# Antibody mutations against a ribosomal-protein-alanine N-acetyltransferase

The target is ribosomal-protein-alanine N-acetyltransferase from Bacteroidota: MLSPNFNPFPVLVTERLILRRFTRDDAADLFEMRSNETVMQYIHRPINKTIDDAIALIDVIEDLLGKNDGITWCICLKNNDKYIGSIGFWRIEKDSHRAEIGYLLNPAYQGQGLMQEAITAAIDYGFNVMKLHSIGAYVSPGNFASIKLLLKNNFVQEAYFKEDHLYNGRFEDTMVYSLLTQT

The starting Fv, numbered sequentially along its heavy (HC) and light (LC) chains: VH: QVQLQQSGPRLVRPSQTLSLTCAISGDSINARNRYWSWIRQSPSRGLEWLGRTEFTMGGNNYYAVSVKSRITVNPDTSRNQFTLQLNSVTPEDTALYYCARTGSKRREKTALKYWGQGTLVTVSS VL: QSALTQPASVSGSPGQSITISCTGTSSIDIDKSYISWYQQHPDKAPKVLLYDFSKRPSGVSSRFSGSKSGNTASLTISGLQAEDQADYHCSSLTPDDLYVFGGGTKLTVL

Here is the predicted structure of the unmutated complex.
Amino acid sequence: MLSPNFNPFPVLVTERLILRRFTRDDAADLFEMRSNETVMQYIHRPINKTIDDAIALIDVIEDLLGKNDGITWCICLKNNDKYIGSIGFWRIEKDSHRAEIGYLLNPAYQGQGLMQEAITAAIDYGFNVMKLHSIGAYVSPGNFASIKLLLKNNFVQEAYFKEDHLYNGRFEDTMVYSLLTQT
Amino acid sequence: QVQLQQSGPRLVRPSQTLSLTCAISGDSINARNRYWSWIRQSPSRGLEWLGRTEFTMGGNNYYAVSVKSRITVNPDTSRNQFTLQLNSVTPEDTALYYCARTGSKRREKTALKYWGQGTLVTVSS
Amino acid sequence: QSALTQPASVSGSPGQSITISCTGTSSIDIDKSYISWYQQHPDKAPKVLLYDFSKRPSGVSSRFSGSKSGNTASLTISGLQAEDQADYHCSSLTPDDLYVFGGGTKLTVL
């Protein structure tokens, strides 16, 4: 059984980014992202309506972290600590040595290779520190940017589930991508 | 076999918070594509769905309009359970309370397949 | 007041077929909803009989069938048996991902 330990919190550093722990001081920036319909269009969750919704999300992230049941990094620019998105392993299947990766990026920072830097660091941590055997990603077929990112990082589509997810009264399809550890 | 076991007080005074717990066996609160609900039943209103939660990054909670200002439903991964908190109760909140989980296959997710045993809660002074 | 209307009671004799209706009011469009049916015996939790109008979960008898026409969903019980005496509830899952229950129908088997 996999036994990840996120204490102390594993800060990750890249060329342009620092991937750090969320604090409640991040609530305003998180709310800006989670209240934006364009940002949330492929995240099948209600849009945040108040800053309290963002605080509640940070509290959930911290609860999972404290239990070693999930980890979510705040993606920040190295030079000014500007919050630009998040990435993490939300759902950890400890018996199967597998985790689900999820990520979100501020549209103002898209197209600059920043999420590529973040996902490279997160994948490395997942395989080399958490000792995951595989990483899964679950995406809407219309999320073309996410699909391109996954393919660029050698994820392989392993399933297409028709009408797998119910959101806003509509059943939607799910594509499943996986990346296996290199041994 | 999925089983839902409810617990909580059977008598609550007006203006207090009603708190109920639903313990899960044979399944996990953090499994994909499961919705976890609270429902109540009274002679005057019949079955009344109160709200649900889905374990996802960011939370995915829906609440009935009639209770939205007073209700919270929370998952608890460490105890494999979920809870109901209903604030500022009145005698109108007296009911038989159930927890339930949806089906897991595609359109079975539109129905409440597994139910707890029920907890009769009386709100009076 | 429920947005789904059911008859308060229905009755039938063993071996007969009976039908219970569930009609959307002005606030519920059945065509944009998912209708489920539940059986509830006294002092028991509801048990799902049908989902998505007419689909049966594993283990539910084929004597229970469902249909829709216009803004009305229907549950039909064929070959009525004494143990079918119970309350029957319909529910709607709306486009807003909210559940609404009908008022319930008491079935008496004579």
């Amino acid at each position: 059984m996999l036994s990840p330990n996120f204490n102390p919190f594993p800060v990750l550093v890249t060329e342009r980014l620092i991937l750090r722990r969320f604090t409640r001081d991040d609530a305003a920036d998180l709310f800006e992202m989670r209240s934006n319909e364009t940002v949330m269009q492929y995240i099948h969750r209600p849009i945040n309506k108040t800053i309290d919704d963002a605080i509640a999300l940070i509290d959930v992230i911290e609860d999972l972290l404290g239990k070693n049941d999930g980890i979510t990094w705040c993606i920040c620019l190295k030079n000014n600590d500007k919050y630009i998105g998040s990435i993490g392993f939300w759902r950890i299947e400890k018996d199967s040595h597998r985790a689900e990766i999820g990520y979100l990026l501020n549209p103002a920072y898209q197209g600059q290779g920043l999420m590529q830097e973040a996902i490279t660091a997160a994948i490395d941590y997942g395989f080399n520190v958490m000792k995951l055997h595989s990483i899964g990603a679950y995406v809407s077929p219309g999320n073309f940017a996410s699909i391109k990112l996954l393919l660029k990082n050698n994820f392989v589509q392993e399933a297409y589930f028709k009408e797998d997810h119910l959101y806003n009264g509509r059943f939607e399809d799910t594509m499943v991508y996986s990346l296996l550890t290199q041994t | 076999q999925v089983q839902l076991q409810q617990s909580g007080p059977r008598l609550v005074r007006p203006s207090q918070t009603l708190s109920l717990t639903c313990a899960i066996s044979g399944d996990s609160i953090n499994a994909r594509n499961r919705y976890w609900s609270w429902i109540r039943q009274s002679p005057s209103r019949g079955l009344e769905w109160l709200g649900r939660t889905e374990f996802t990054m960011g939370g995915n909670n829906y609440y009935a309009v009639s209770v939205k200002s007073r209700i919270t439903v929370n998952p608890d991964t460490s105890r494999n359970q979920f809870t109901l908190q209903l604030n500022s109760v009145t005698p109108e909140d007296t009911a038989l309370y159930y927890c339930a989980r949806t089906g897991s296959k595609r359109r079975e997710k539109t129905a409440l397949k597994y139910w707890g045993q029920g907890t009769l809660v009386t709100v009076s002074s | 007041q429920s947005a789904l209307t059911q008859p308060a009671s229905v009755s039938g004799s063993p071996g007969q077929s009976i039908t219970i209706s569930c009609t959307g009011t002005s606030s519920i469009d059945i065509d944009k909803s998912y209708i489920s049916w539940y059986q509830q015996h006294p002092d028991k939790a509801p048990k799902v009989l049908l989902y998505d109008f007419s689909k049966r979960p594993s283990g539910v008898s084929s004597r229970f069938s469902g249909s829709k026409s216009g803004n009305t969903a229907s549950l039909t019980i064929s070959g009525l048996q004494a143990e079918d005496q119970a309350d029957y509830h319909c529910s709607s899952l709306t486009p807003d991902d909210l559940y609404v229950f009908g008022g319930g129908t008491k079935l008496t088997v004579l």

All structures here are predicted, and every binding outcome is computed from them rather than measured.

## Across the binding loops

Q: What does HC R32F + HC E54H + HC R107Y + LC D97S do?

A: It ranks far worse than the starting design, which remains the incumbent. The mutations remove salt bridges from HC R32 to target E100 and from HC R107 to target E163. Neutral aromatic rings cannot replace that charge pairing, a plausible cost, but the mutant cannot be placed reliably.

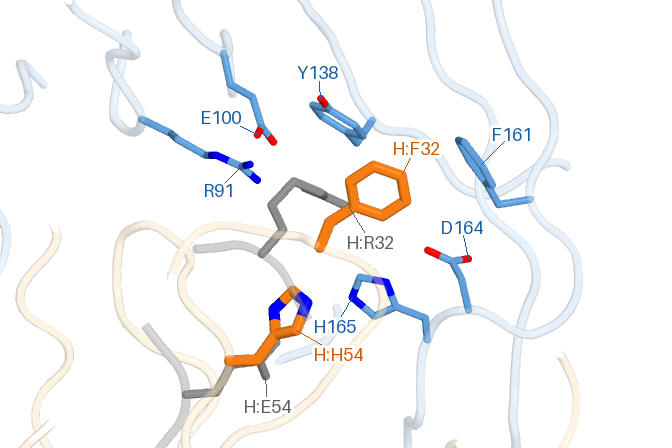
HC R32F and HC E54H, with old side chains gray and new ones orange, near target R91, E100 and H165 in blue. Only one of the repeated predictions is pictured each time, with dashes for its possible hydrogen bonds; the text goes by what most predictions agree on, which may be fewer bonds.

Q: How does HC K109R + HC T110Y fare in CDR-H3?

A: Predicted affinity decreases. In the incumbent, HC K109 hydrogen-bonds to the target D164 backbone and HC T110 rests against target F171. Larger side chains may crowd this patch, though their contacts are uncertain.

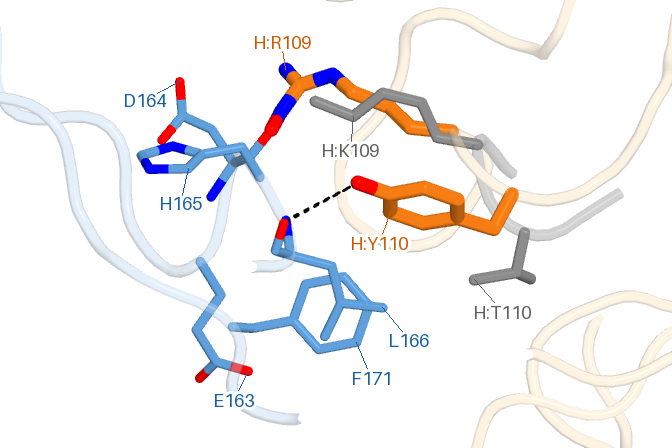
HC K109R and HC T110Y near target D164 and F171.

Q: What about HC N33S + HC Y35F + HC F55I + HC R106F?

A: This mutant ranks worse. The original residues hydrogen-bond to target D164, L166, R91 and K162, respectively, and HC F55 also lies against target L64. Losing polar groups and reshaping the packing could both matter, but no dependable pose settles it.

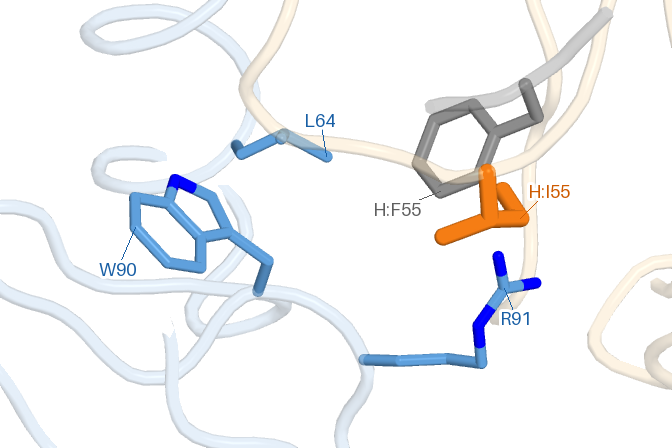
HC F55I beside target L64, W90 and R91.

Q: What follows from HC N30R + HC R32D + HC Y35F + HC E54T?

A: Predicted affinity falls sharply. The new binding geometry is unclear, but charge offers an explanation: HC R30 would sit near positive target R91, while HC D32 would face negative target E100, formerly a salt-bridge partner.

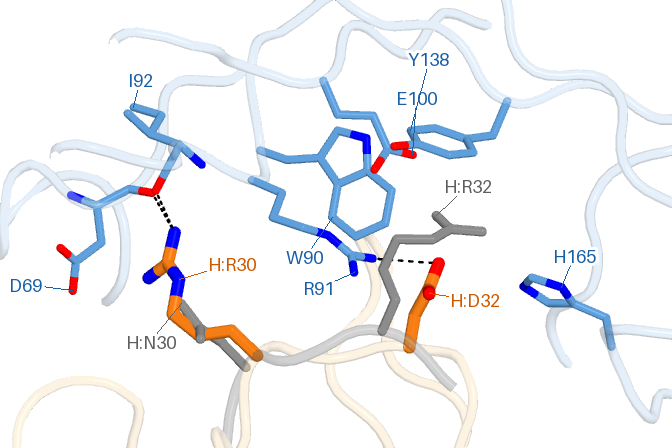
HC R32D and HC N30R near target R91 and E100.

Q: And HC R32D + HC N60M?

A: It ranks far worse, with no trustworthy pose. HC N60 only grazes target H44 and P46, whereas HC R32 pairs with target E100 and leans on R91 and Y138. The charge reversal is therefore the likelier cause, though it is not tested alone.

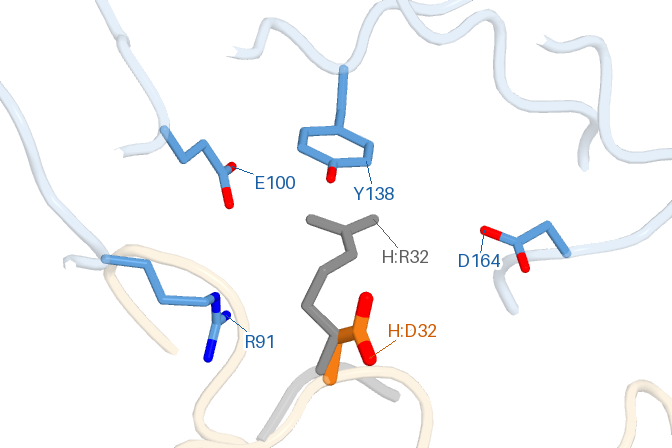
HC R32D overlaid on the incumbent's pose, near target E100, Y138 and D164.

Q: Where does HC N30D + HC M57Q + HC G58Q + HC T110Y land?

A: Predicted affinity decreases greatly. In the incumbent's CDR-H2, HC M57 nestles against target W90 and HC G58 skims target R45, L57 and W90. Polar glutamines may suit this partly hydrophobic surface poorly, but the mutant's placement is unresolved.

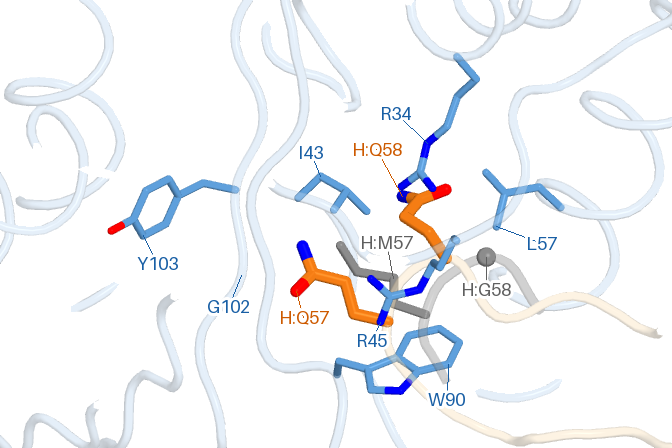
HC M57Q and HC G58Q overlaid on the incumbent's pose, near target R45, L57 and W90.

## The target strands carrying L166 and F171

Q: What happens with HC K109L alone?

A: Predicted affinity rises, making this the new incumbent. The CDR-H3 lysine's hydrogen bond to the target D164 backbone gives way to leucine packing against target F171. A nonpolar side chain probably suits that ring better, and avoids the cost of partly burying a charge.

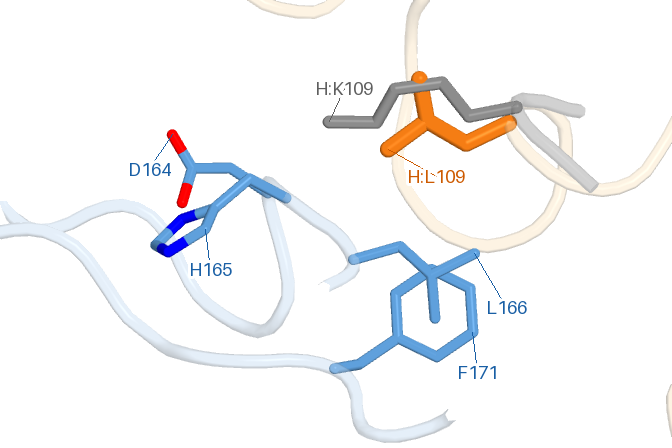
HC K109L beside target D164 and F171.

Q: How does HC Y35W fare in CDR-H1?

A: It ranks better and is carried forward. Tyrosine both touches target L166 and hydrogen-bonds to its backbone, while tryptophan keeps only the packing. The bond appears dispensable here, perhaps because the broader ring covers the leucine better.

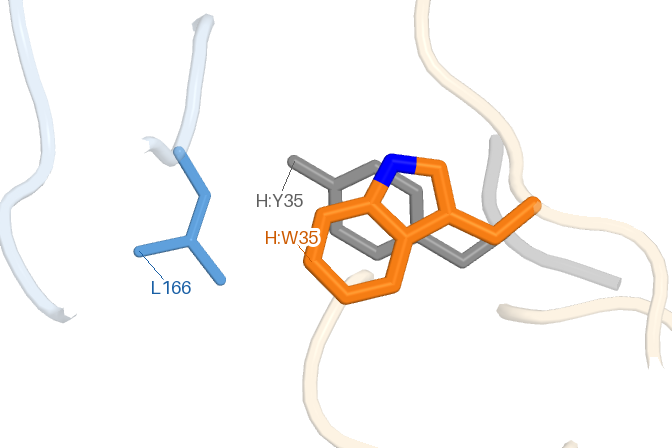
HC Y35W beside target L166.

## CDR-H2 and the surrounding loops

Q: What comes of HC W35L + HC M57F + HC G58F + HC R107S?

A: Predicted affinity falls steeply. HC L35 loses target L166, and HC S107 loses both the salt bridge to target E163 and the contact with F171. HC F57 still meets target W90, HC F58 makes a backbone hydrogen bond to target R34, and HC Y62 reaches target P46. The losses apparently outweigh these contacts.

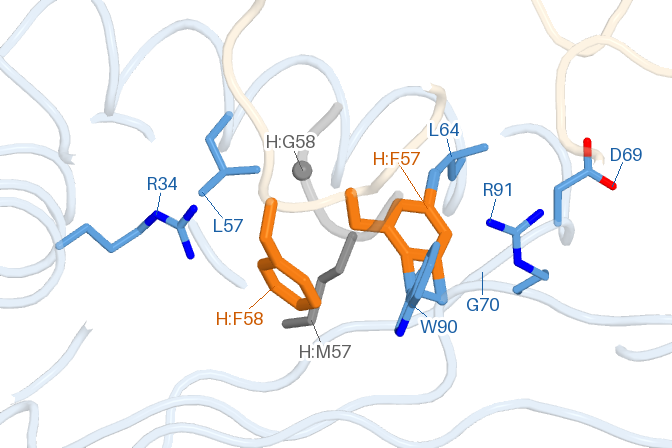
HC M57F and HC G58F near target R34, L57 and W90.

Q: What does HC A31P + LC Y34F do?

A: The pair ranks far worse and has no convincing pose. HC A31, in CDR-H1, makes a backbone hydrogen bond to target R91, which proline could disturb by constraining the loop. In CDR-L1, LC F34 lacks the hydroxyl that bonds to the target G169 backbone.

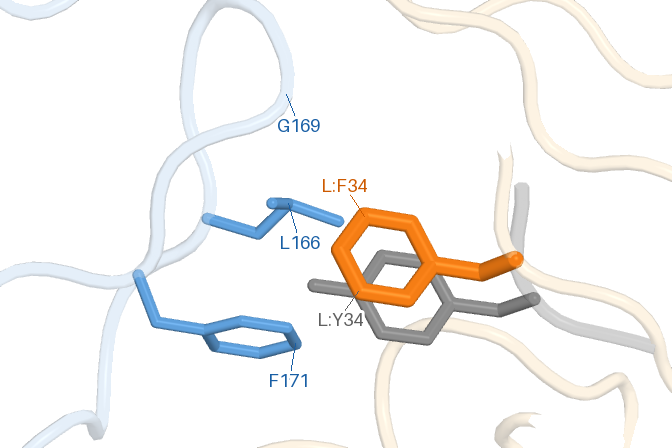
LC Y34F near target L166, G169 and F171.

Q: What about HC I29V + HC G58D + HC T102P + LC Y34F?

A: Predicted affinity increases, and all four mutations are kept. Where glycine only brushes target L57 and V60, HC D58 forms salt bridges with target R34 and R45 and rests against I61. This charge match is the likeliest contributor, although it is not isolated. Neither HC position 29 nor 102 makes steady contact before or after.

LC F34 lies against target G169 and F171 without the hydrogen bond, suggesting that HC A31P is the previous mutant's main problem. Elsewhere, HC N33 gains hydrogen bonds to target D164 and H165, and HC R32 to target T174. HC M57 loses its backbone bond to target R45, and HC D76 its salt bridge to target K67.

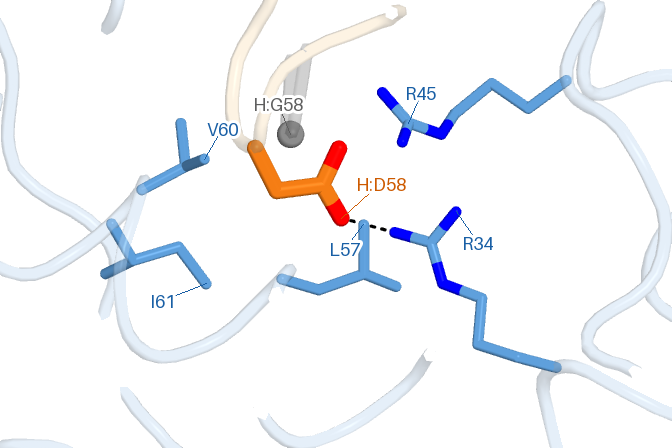
HC G58D among target R34, R45 and I61.

## CDR-L3

Q: How does LC D96S + LC L98K compare?

A: It ranks better and becomes the incumbent. Neither position steadily touches the target before or after, and HC R32 loses its hydrogen bond to target T174. The contacts do not explain this gain.

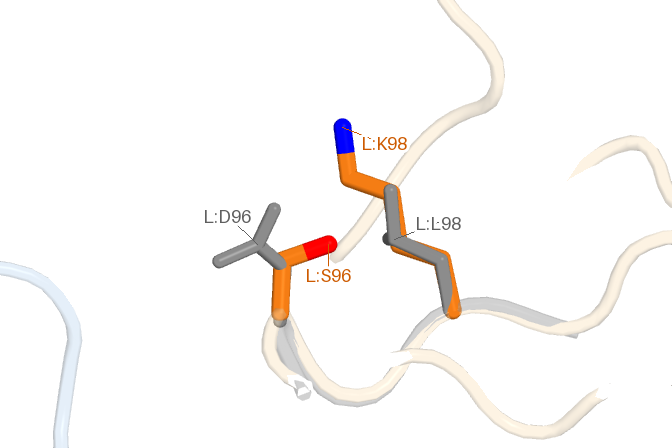
LC D96S and LC L98K, with no target residue close enough to draw.

## The heavy-chain face

Q: What is the effect of HC N33F + HC D58T?

A: Predicted affinity decreases sharply. HC F33 still touches target D164 and H165 but loses asparagine's hydrogen bonds. HC T58 touches target R34 and L57 but cannot form salt bridges. HC R32 also switches partners, from target D164 to E100. Packing alone seems a poor substitute for these polar pairings.

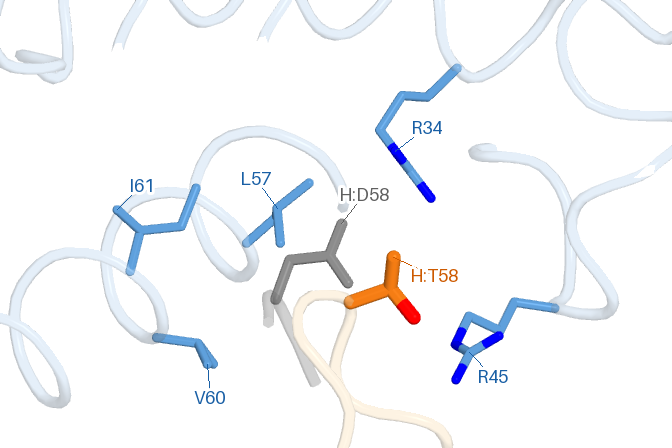
HC D58T near target R34, R45 and L57.

Q: And HC G59Y, in CDR-H2?

A: Predicted affinity is essentially unchanged, so the incumbent stays. Tyrosine settles against target V60, which glycine scarcely reaches, but HC D58 loses contact with target I61. The two effects may cancel.

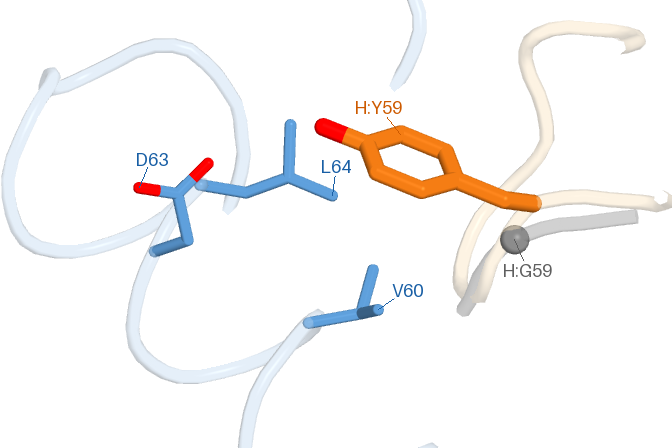
HC G59Y beside target V60, D63 and L64.

Q: Where does HC R32K + HC D58L + HC R106G + HC R107S land?

A: It ranks far worse and cannot be positioned with confidence. HC K32 keeps its charge, but HC L58 cannot form salt bridges with target R34 and R45. Shortening the CDR-H3 arginines probably also sacrifices contacts with target K162, E163 and F171. No single mutation can be blamed.

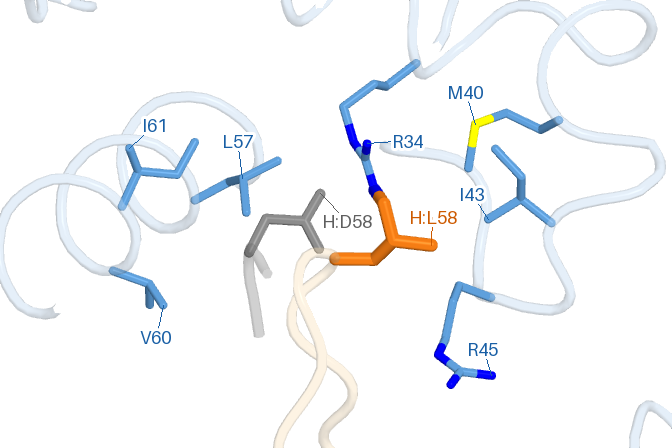
HC D58L near target R34, R45 and I61.

## The whole interface

The best design is the incumbent established by LC D96S + LC L98K, which also carries HC I29V + HC Y35W + HC G58D + HC T102P + HC K109L + LC Y34F. It ranks far better than the start, and its predicted interface is moderately confident.

Its sequence: VH: QVQLQQSGPRLVRPSQTLSLTCAISGDSVNARNRWWSWIRQSPSRGLEWLGRTEFTMDGNNYYAVSVKSRITVNPDTSRNQFTLQLNSVTPEDTALYYCARPGSKRRELTALKYWGQGTLVTVSS VL: QSALTQPASVSGSPGQSITISCTGTSSIDIDKSFISWYQQHPDKAPKVLLYDFSKRPSGVSSRFSGSKSGNTASLTISGLQAEDQADYHCSSLTPSDKYVFGGGTKLTVL

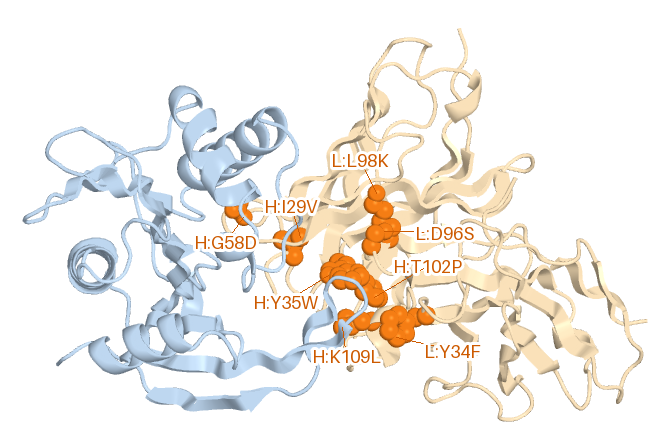
The final complex, with the target pale blue, the binder pale orange and side chains that differ from the start as orange spheres.

The predictions favor hydrophobic side chains near target L166 and F171. HC W35 and HC L109 have the cleanest support, each coming from a single mutation, although HC L109 is not among the final model's steady contacts. LC L93, LC F34 and the long side chain of HC R107 also cover this patch, while HC F55 and HC M57 cover target L64 and W90.

Elsewhere they favor matched polar groups, on evidence from combined mutations: aspartate at HC 58 facing target R34 and R45, asparagine at HC 33 bonding to target D164 and H165, and arginine at HC 32 near target E100 and D164.

They weigh against combinations that reverse the charge at HC 32, remove the acid at HC 58, replace the arginines at HC 106 and 107, or put proline at HC 31. Added bulk alone, as at HC 59, need not raise predicted affinity.